# Editing a nanobody against an Hpt domain-containing protein

The target is an Hpt domain-containing protein from the Terrabacteria group.

Target sequence: MIVLDELKVVDVSFALDLIGGNDQIYHKVVAVFLENQSHLIEEIEKKLEEDMDEVRILVHTCKGISKNLGSVQLYEVSRLFEDAIIKRNHDLISRYFKQFSSIFSQVLKELKIIQMQNN

Starting nanobody, numbered sequentially rather than by an antibody scheme: DVQLVESGGGLVQPGGSLRLSCAYSGSTSNIYAIDWYRQAPGKERELVAGIDWNGSGSADSTNYADSVKGRFTISRDSAKNTVYLQMNSLKPEDTAVYYCNALNFPRYGLDEYWGQGTQVTVSS

Backbone model:
């Protein structure tokens, strides 16, 4: 039960409304995200100096998933970060990567709580 | 609602120093980051420096544009709800209107707040 009311960046009710209330689908989306995306920050960090087009793709993918996870905050910060990458604005890229990393890390923490409480 | 008020601008000679202040007030419990931007005549607004805090217990985290690294320092006095930009070794190229900006990510969106700006002029 429980700590769902204490979540800061994941709104489970918002996510469920998007997918028609199907709790099983939501928990599948969470499980797949945790399996595939838990190391996204490290991957971006590695590629920031090498392949900005790949970084854009990684961020764009995260943006596309964010609302289905229940995180409008992750969606909005991902959008700002992607826009800075598209413009090749290096100062904003550095700035928004920091903000993206903070929100993303909190999203991972909260999704792990949700996953544990589903078991 | 959040209000941001800049102060501390003025005229200074090359090599001089100024300290800008950004006082934030109103519904500030969700403000965890303040940035300084500047805009010179005929140019786009550009990021100068940013500072993040997480609301309790954590050390502040800072960012600087390449053009100001080593000359400018951003800091925060949480008791006064004020962010400072200490500008040292000022150059004519630093002449601009300086704005503070708060970008806040509440649960359901994005809030953005700007101050009115303060003029910095570096001239002999």
């Amino acid at each position: 039960m429980i700590v769902l009311d204490e979540l800061k960046v994941v709104d489970v009710s918002f996510a469920l409304d998007l997918i028609g209330g199907n709790d099983q689908i939501y928990h599948k989306v969470v499980a797949v995200f945790l399996e595939n995306q838990s190391h996204l920050i490290e991957e971006i960090e590695k590629k920031l100096e090498e392949d900005m087009d790949e970084v854009r793709i990684l961020v764009h993918t995260c943006k596309g998933i964010s609302k289905n996870l229940g995180s409008v905050q992750l969606y909005e910060v991902s959008r700002l970060f992607e826009d800075a990458i598209i413009k090749r604005n290096h100062d904003l890229i550095s700035r928004y990567f920091k903000q993206f990393s903070s929100i993303f890390s909190q999203v991972l923490k909260e999704l792990k709580i949700i996953q544990m409480q589903n078991n | 609602d959040v209000q941001l008020v800049e102060s501390g601008g003025g005229l200074v000679q090359p090599g001089g120093s100024l300290r800008l202040s950004c006082a934030y007030s109103g519904s500030t419990s969700n403000i965890y980051a303040i940035d300084w931007y500047r805009q010179a005549p005929g140019k786009e607004r550009e990021l100068v420096a940013g500072i993040d805090w997480n609301g309790s217990g954590s050390a502040d985290s800072t960012n600087y544009a390449d053009s100001v690294k080593g000359r400018f320092t951003i800091s925060r006095d949480s008791a006064k709800n004020t962010v400072y930009l200490q500008m040292n070794s000022l150059k004519p190229e630093d002449t601009a209107v300086y704005y503070c900006n708060a970008l806040n990510f509440p649960r359901y969106g994005l809030d953005e707040y700007w101050g009115q700006g303060t003029q910095v002029t570096v001239s002999s």

All the structures and binding outcomes here are computed predictions, not measurements.

Round 1. A33Q, in the nanobody's CDR1, is predicted to be strongly deleterious. The original alanine only grazes the target's R95 and Q99, and with glutamine in its place the nanobody has no reliable modelled binding position. Glutamine could in principle hydrogen bond to either neighbor, but it is much longer than alanine and probably lacks the room. The starting design remains the parent, the best design so far, on which the next edit is made.

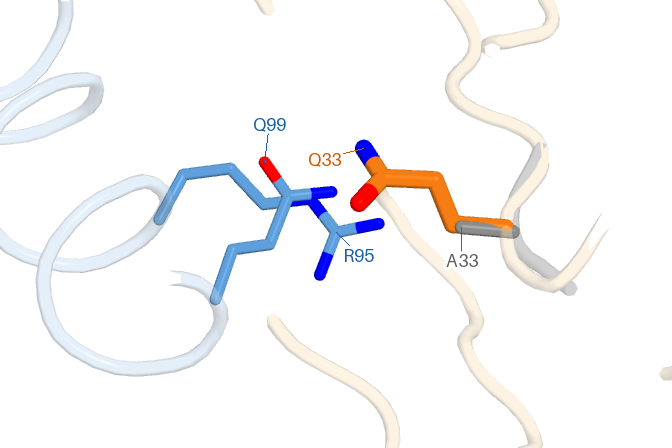
A33Q beside the target's R95 and Q99, with the old side chain in gray, the new one in orange and target residues in blue. These views use one predicted model apiece and draw its polar contacts as dashes; the discussion ignores those that don't recur across predictions.

Round 2. I34F, also in CDR1, scores far below the parent and is dropped. The isoleucine has only marginal contact with the target's R95, so the contacts do little to explain why the variant cannot be placed with confidence. This position usually points into a nanobody's core, where a bulky ring might displace the loop and its neighbor D35, which forms a salt bridge with the target's R95.

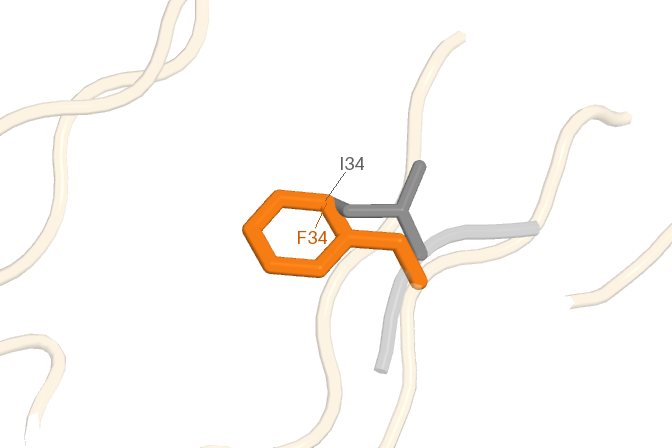
I34F in close-up, with no target residue near enough to be drawn.

Round 3. Y108N, in CDR3, is predicted to be neutral. The tyrosine lies against the target's loop residue D11 and hydrogen bonds to it, whereas the asparagine merely brushes D11 and V72. The nanobody's F105 also loses its packing against the target's E76 and L80. These losses have no clear cost, which suggests that the D11 contact is dispensable. With nothing gained, the parent keeps Y108.

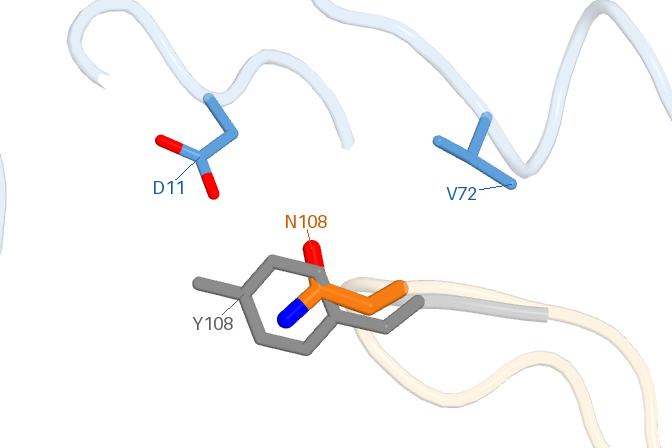
Y108N with the target's D11 and V72.

Round 4. With F105V, predicted affinity falls sharply. In the parent, this CDR3 phenylalanine rests on a helical patch of the target made of Q73, E76, V77, L80 and I103, where the nonpolar side chains and the carbon stems of the polar ones suit a broad ring. Valine is hydrophobic too, but probably too short to cover that surface, and no dependable complex emerges. F105 stays.

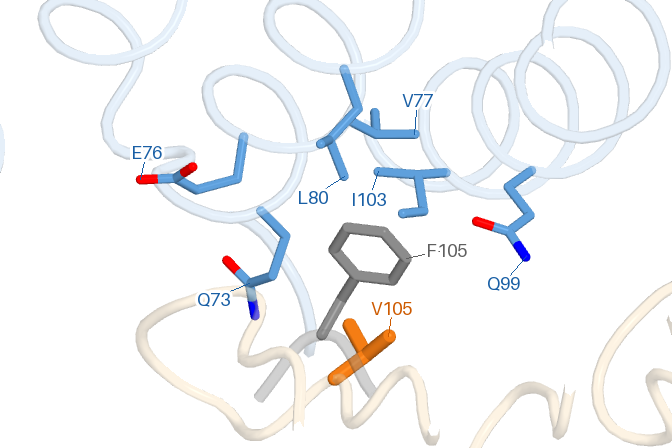
F105V with the target's Q73, E76, V77, L80, Q99 and I103.

Round 5. R107E is predicted to bind much worse. The CDR3 arginine hydrogen bonds to the backbone of the target's L7, and the glutamate variant finds no convincing fit. Glutamate cannot donate a hydrogen bond as arginine does, and it brings negative charge near the target's D11. Either effect could contribute, and the edit is discarded.

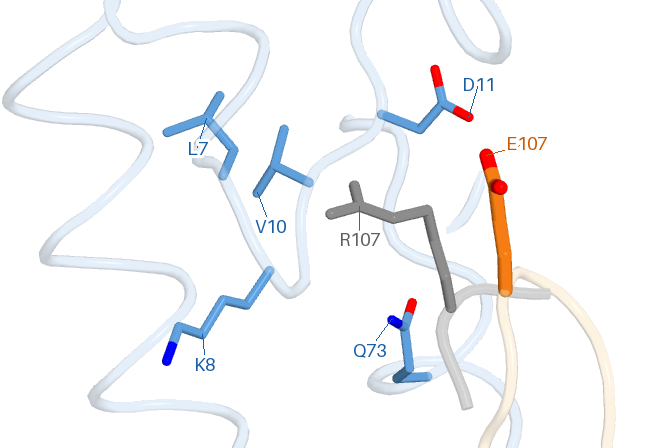
R107E with the target's L7, K8, V10, D11 and Q73.

Round 6. A33E/L110F, pairing a CDR1 edit with a CDR3 edit, is predicted to be very harmful. In the parent, A33 sits lightly against the target's R95 and Q99, while L110 packs against its E76 and L80. The variant's position on the target is uncertain. Glutamate might look like a partner for R95, but it is about as large as the glutamine of round 1 and may be similarly crowded. The larger ring at 110 could also be at fault, and neither edit is kept.

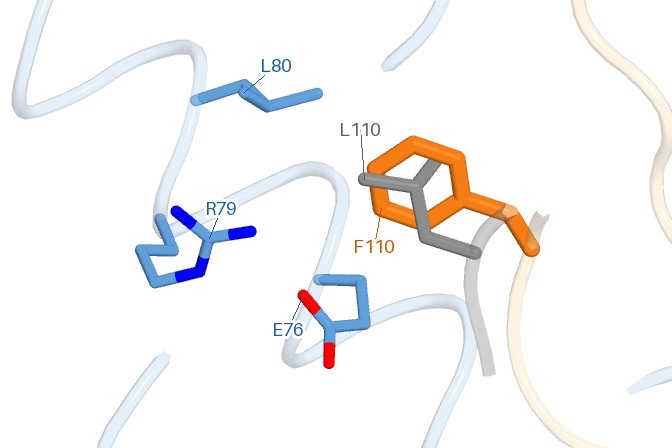
The L110F edit with the target's E76, R79 and L80.

Round 7. P106L, in CDR3, is predicted to bind much better, and the variant becomes the parent. The contacts hardly account for this: proline skims the target's Q73, and leucine skims Q73 and V72. One possibility is that removing proline's backbone constraint lets the loop settle more comfortably around the neighboring F105. A little extra nonpolar surface near the target's V72 may also help.

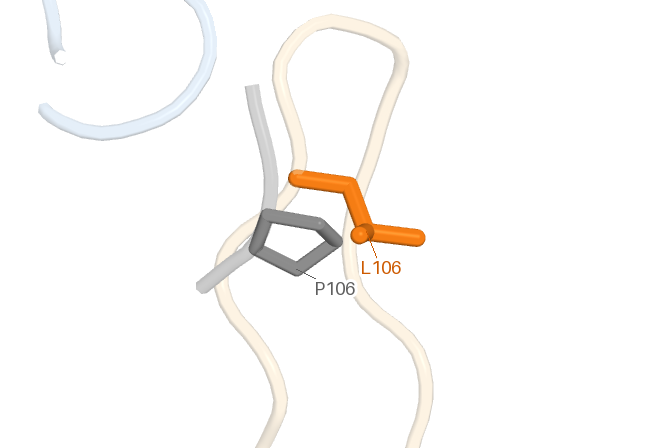
P106L in close-up, with no target residue near enough to be drawn.

Round 8. G109N scores far below the new parent and is set aside. This CDR3 glycine makes only glancing contact with the target's V72 and E76, yet replacing it leaves no trustworthy model of the complex. Glycine fits tight spaces and adopts backbone angles that are difficult for most residues, so its value may lie in the loop shape it permits.

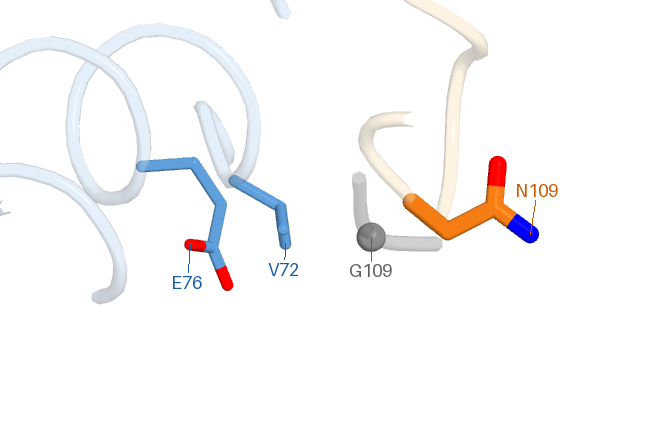
G109N with the target's V72 and E76.

Round 9. With A33S, predicted affinity rises. Where alanine only grazed the target's R95 and Q99, serine makes a hydrogen bond to Q99. Next door in CDR1, Y32 now packs against the target's Q99 and I103 and hydrogen bonds to S102, although the nanobody's framework residue N63 loses a hydrogen bond to the target's K98. Set beside the glutamine and glutamate variants, this suggests that the site welcomes a polar group as long as the side chain is small. S33 joins L106 in the parent.

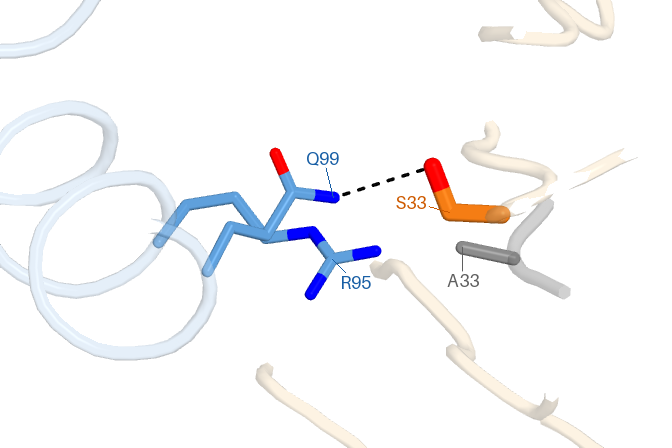
A33S with the target's R95 and Q99.

Round 10. S58Y, in CDR2, is predicted to be harmless but brings no gain. Neither serine nor tyrosine makes a lasting contact with the target. The position probably faces solvent, where a larger side chain has room but nothing to grip. The parent keeps its serine.

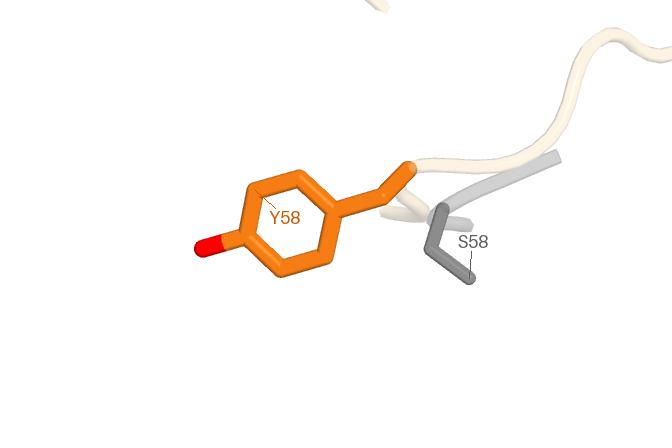
S58Y in close-up, with no target residue near enough to be drawn.

Round 11. G50R is predicted to be severely deleterious and goes no further. This CDR2 glycine lies just within reach of the target's R95, which forms salt bridges with the nanobody's D35 and D52. An arginine here would likely crowd that arrangement and put a positive charge beside another. In keeping with that, the variant has no well-defined placement on the target.

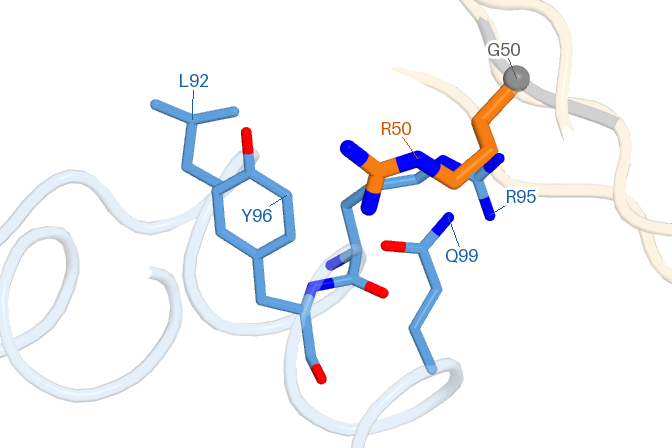
G50R with the target's L92, R95, Y96 and Q99.

Round 12. W53F/F105Y is predicted to be beneficial, and both edits enter the parent. At 53, in CDR2, neither ring holds a steady contact with the target. At 105, tyrosine keeps phenylalanine's packing against the target's Q73, E76, V77, L80 and I103, and adds both packing and a hydrogen bond with Q99. Meanwhile, the nanobody's S56 loses a backbone hydrogen bond to the target's S102. The new hydroxyl is an appealing explanation, since it adds a polar contact without giving up the ring, but an indirect contribution from W53F cannot be excluded.

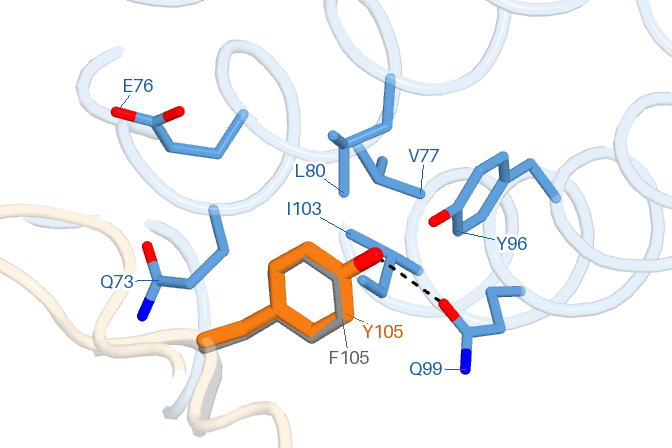
The F105Y edit with the target's Q73, E76, V77, L80, Y96, Q99 and I103.

Round 13. D35R/Y108F scores far below the parent, which stays as it is. The CDR1 aspartate forms a salt bridge with the target's R95, while Y108 in this parent only brushes the target's V72. The variant yields no credible bound structure. Charge reversal is the likelier cause, since it turns an attraction to R95 into a repulsion and position 108 tolerated a bigger change in round 3. Neither edit is tested alone, however.

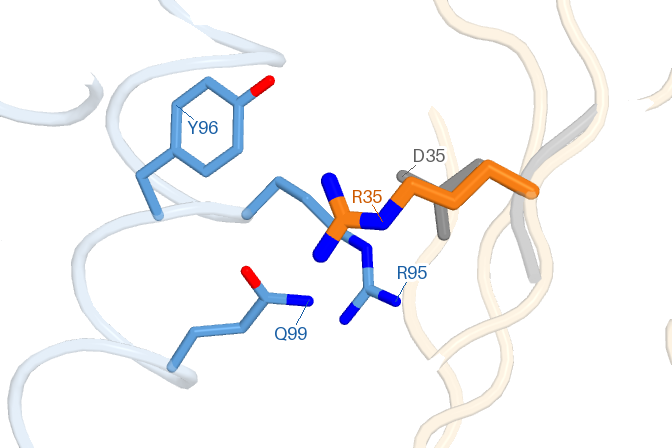
The D35R edit with the target's R95, Y96 and Q99.

Round 14. With Y32W/G109K, predicted affinity drops steeply. In CDR1, tryptophan keeps tyrosine's contact with the target's I103 and reaches Q73, but gives up the packing on Q99 and the hydrogen bond to S102. In CDR3, lysine loses glycine's light contact with the target's V72 and E76, and Y105 no longer packs against the target's Q99. New contacts do appear, a hydrogen bond from the nanobody's S61 to the target's K98 and packing of its Y108 on the target's F14, but they evidently do not compensate. The loss could come from either edit, with round 8 giving reason to suspect the glycine replacement. Both are dropped.

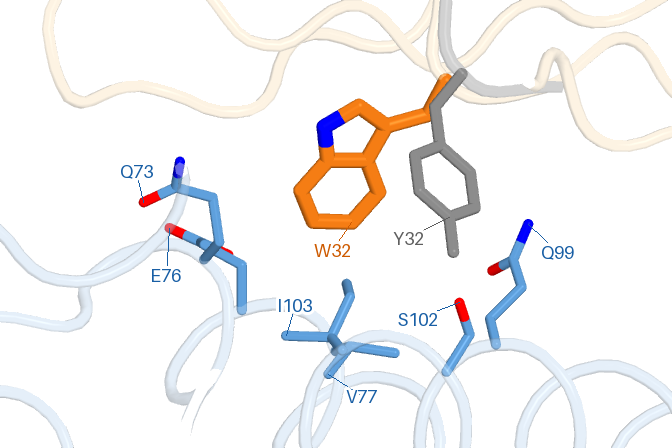
The Y32W edit with the target's Q73, E76, V77, Q99, S102 and I103.

Round 15. Y108S scores about level with the parent. Tyrosine and serine alike make only faint contact with the target's V72. Together with the asparagine of round 3, this suggests that the interface has little need for a ring at this CDR3 position. The parent retains Y108.

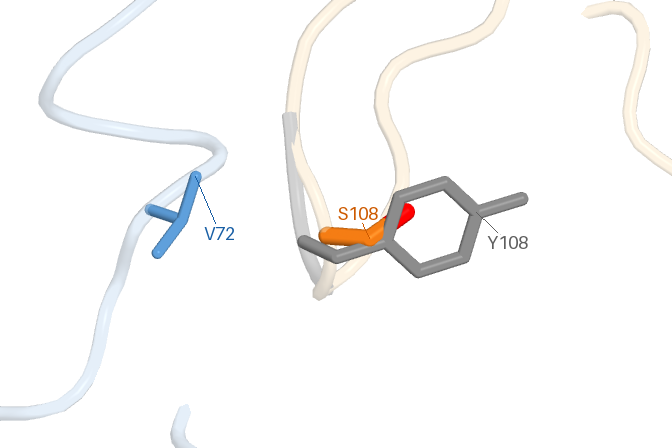
Y108S with the target's V72.

Round 16. Y105F/L106G is predicted to bind worse and is not carried forward. The restored phenylalanine packs only against the target's Q73 and I103, losing E76, V77, L80 and Q99, including the hydrogen bond. Glycine at 106 still grazes the target's V72 but no longer Q73, and the nanobody's Y32 loses its hydrogen bond to the target's S102. Phenylalanine covered more of this patch in earlier parents, so the missing hydroxyl may not be the whole story. A more flexible glycine could be loosening CDR3, though the paired edits cannot be separated.

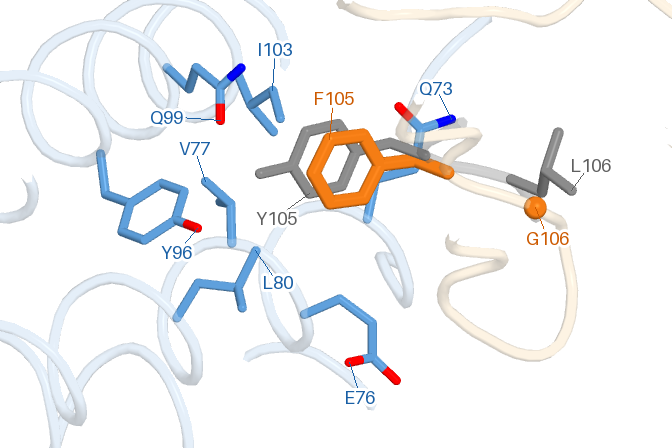
Y105F/L106G with the target's Q73, E76, V77, L80, Y96, Q99 and I103.

The best design overall is the one from round 12, carrying A33S/W53F/F105Y/P106L. It is predicted to bind far better than the starting nanobody, and its interface is modelled with confidence.

Final sequence: DVQLVESGGGLVQPGGSLRLSCAYSGSTSNIYSIDWYRQAPGKERELVAGIDFNGSGSADSTNYADSVKGRFTISRDSAKNTVYLQMNSLKPEDTAVYYCNALNYLRYGLDEYWGQGTQVTVSS

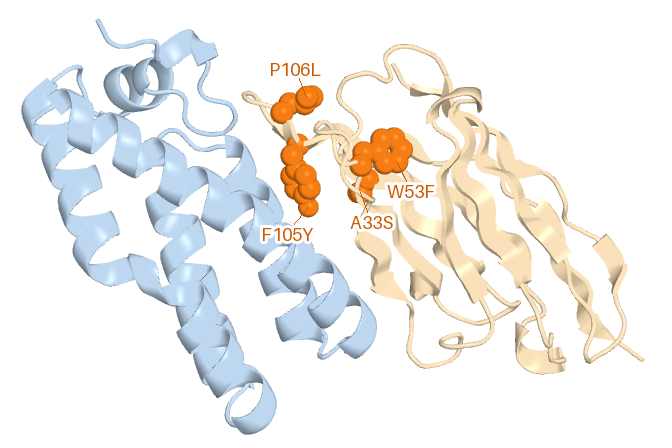
The whole final complex, with the target in pale blue, the nanobody in pale orange and the side chains that differ from the start as orange spheres.

Against this target, the predictions favor a binder that meets R95 with negative charge and leaves it room. The nanobody's D35 and D52 supply the salt bridges, and a small residue at 50 appears to keep the space open. The target's Q99 suits hydrogen-bonding partners, here S33, D52 and Y105. Beside them, the nanobody's Y32 packs against the target's Q99 and I103 and hydrogen bonds to S102.

The target's patch of Q73, E76, V77, L80 and I103 favors an aromatic ring at nanobody position 105, with tyrosine in the best design and L110 packing alongside. Leucine is preferred to proline at 106, and glycine to the replacements tried at 109. The framework contributes too, though it was never edited: Y37, L47 and A65 offer packing surface to the target's D91, L92 and R95, while T62, N63 and D66 hydrogen bond along the stretch from the target's H90 to K98.

The predictions argue against long side chains at nanobody position 33, a bulky ring at 34, arginine next to the target's R95, and shrinking the ring at 105 to valine. Glutamate at 107 is also disfavored, although the arginine's original hydrogen bond is not among the final design's main contacts. Positions 58 and 108 accept the substitutions tried, but with no predicted gain.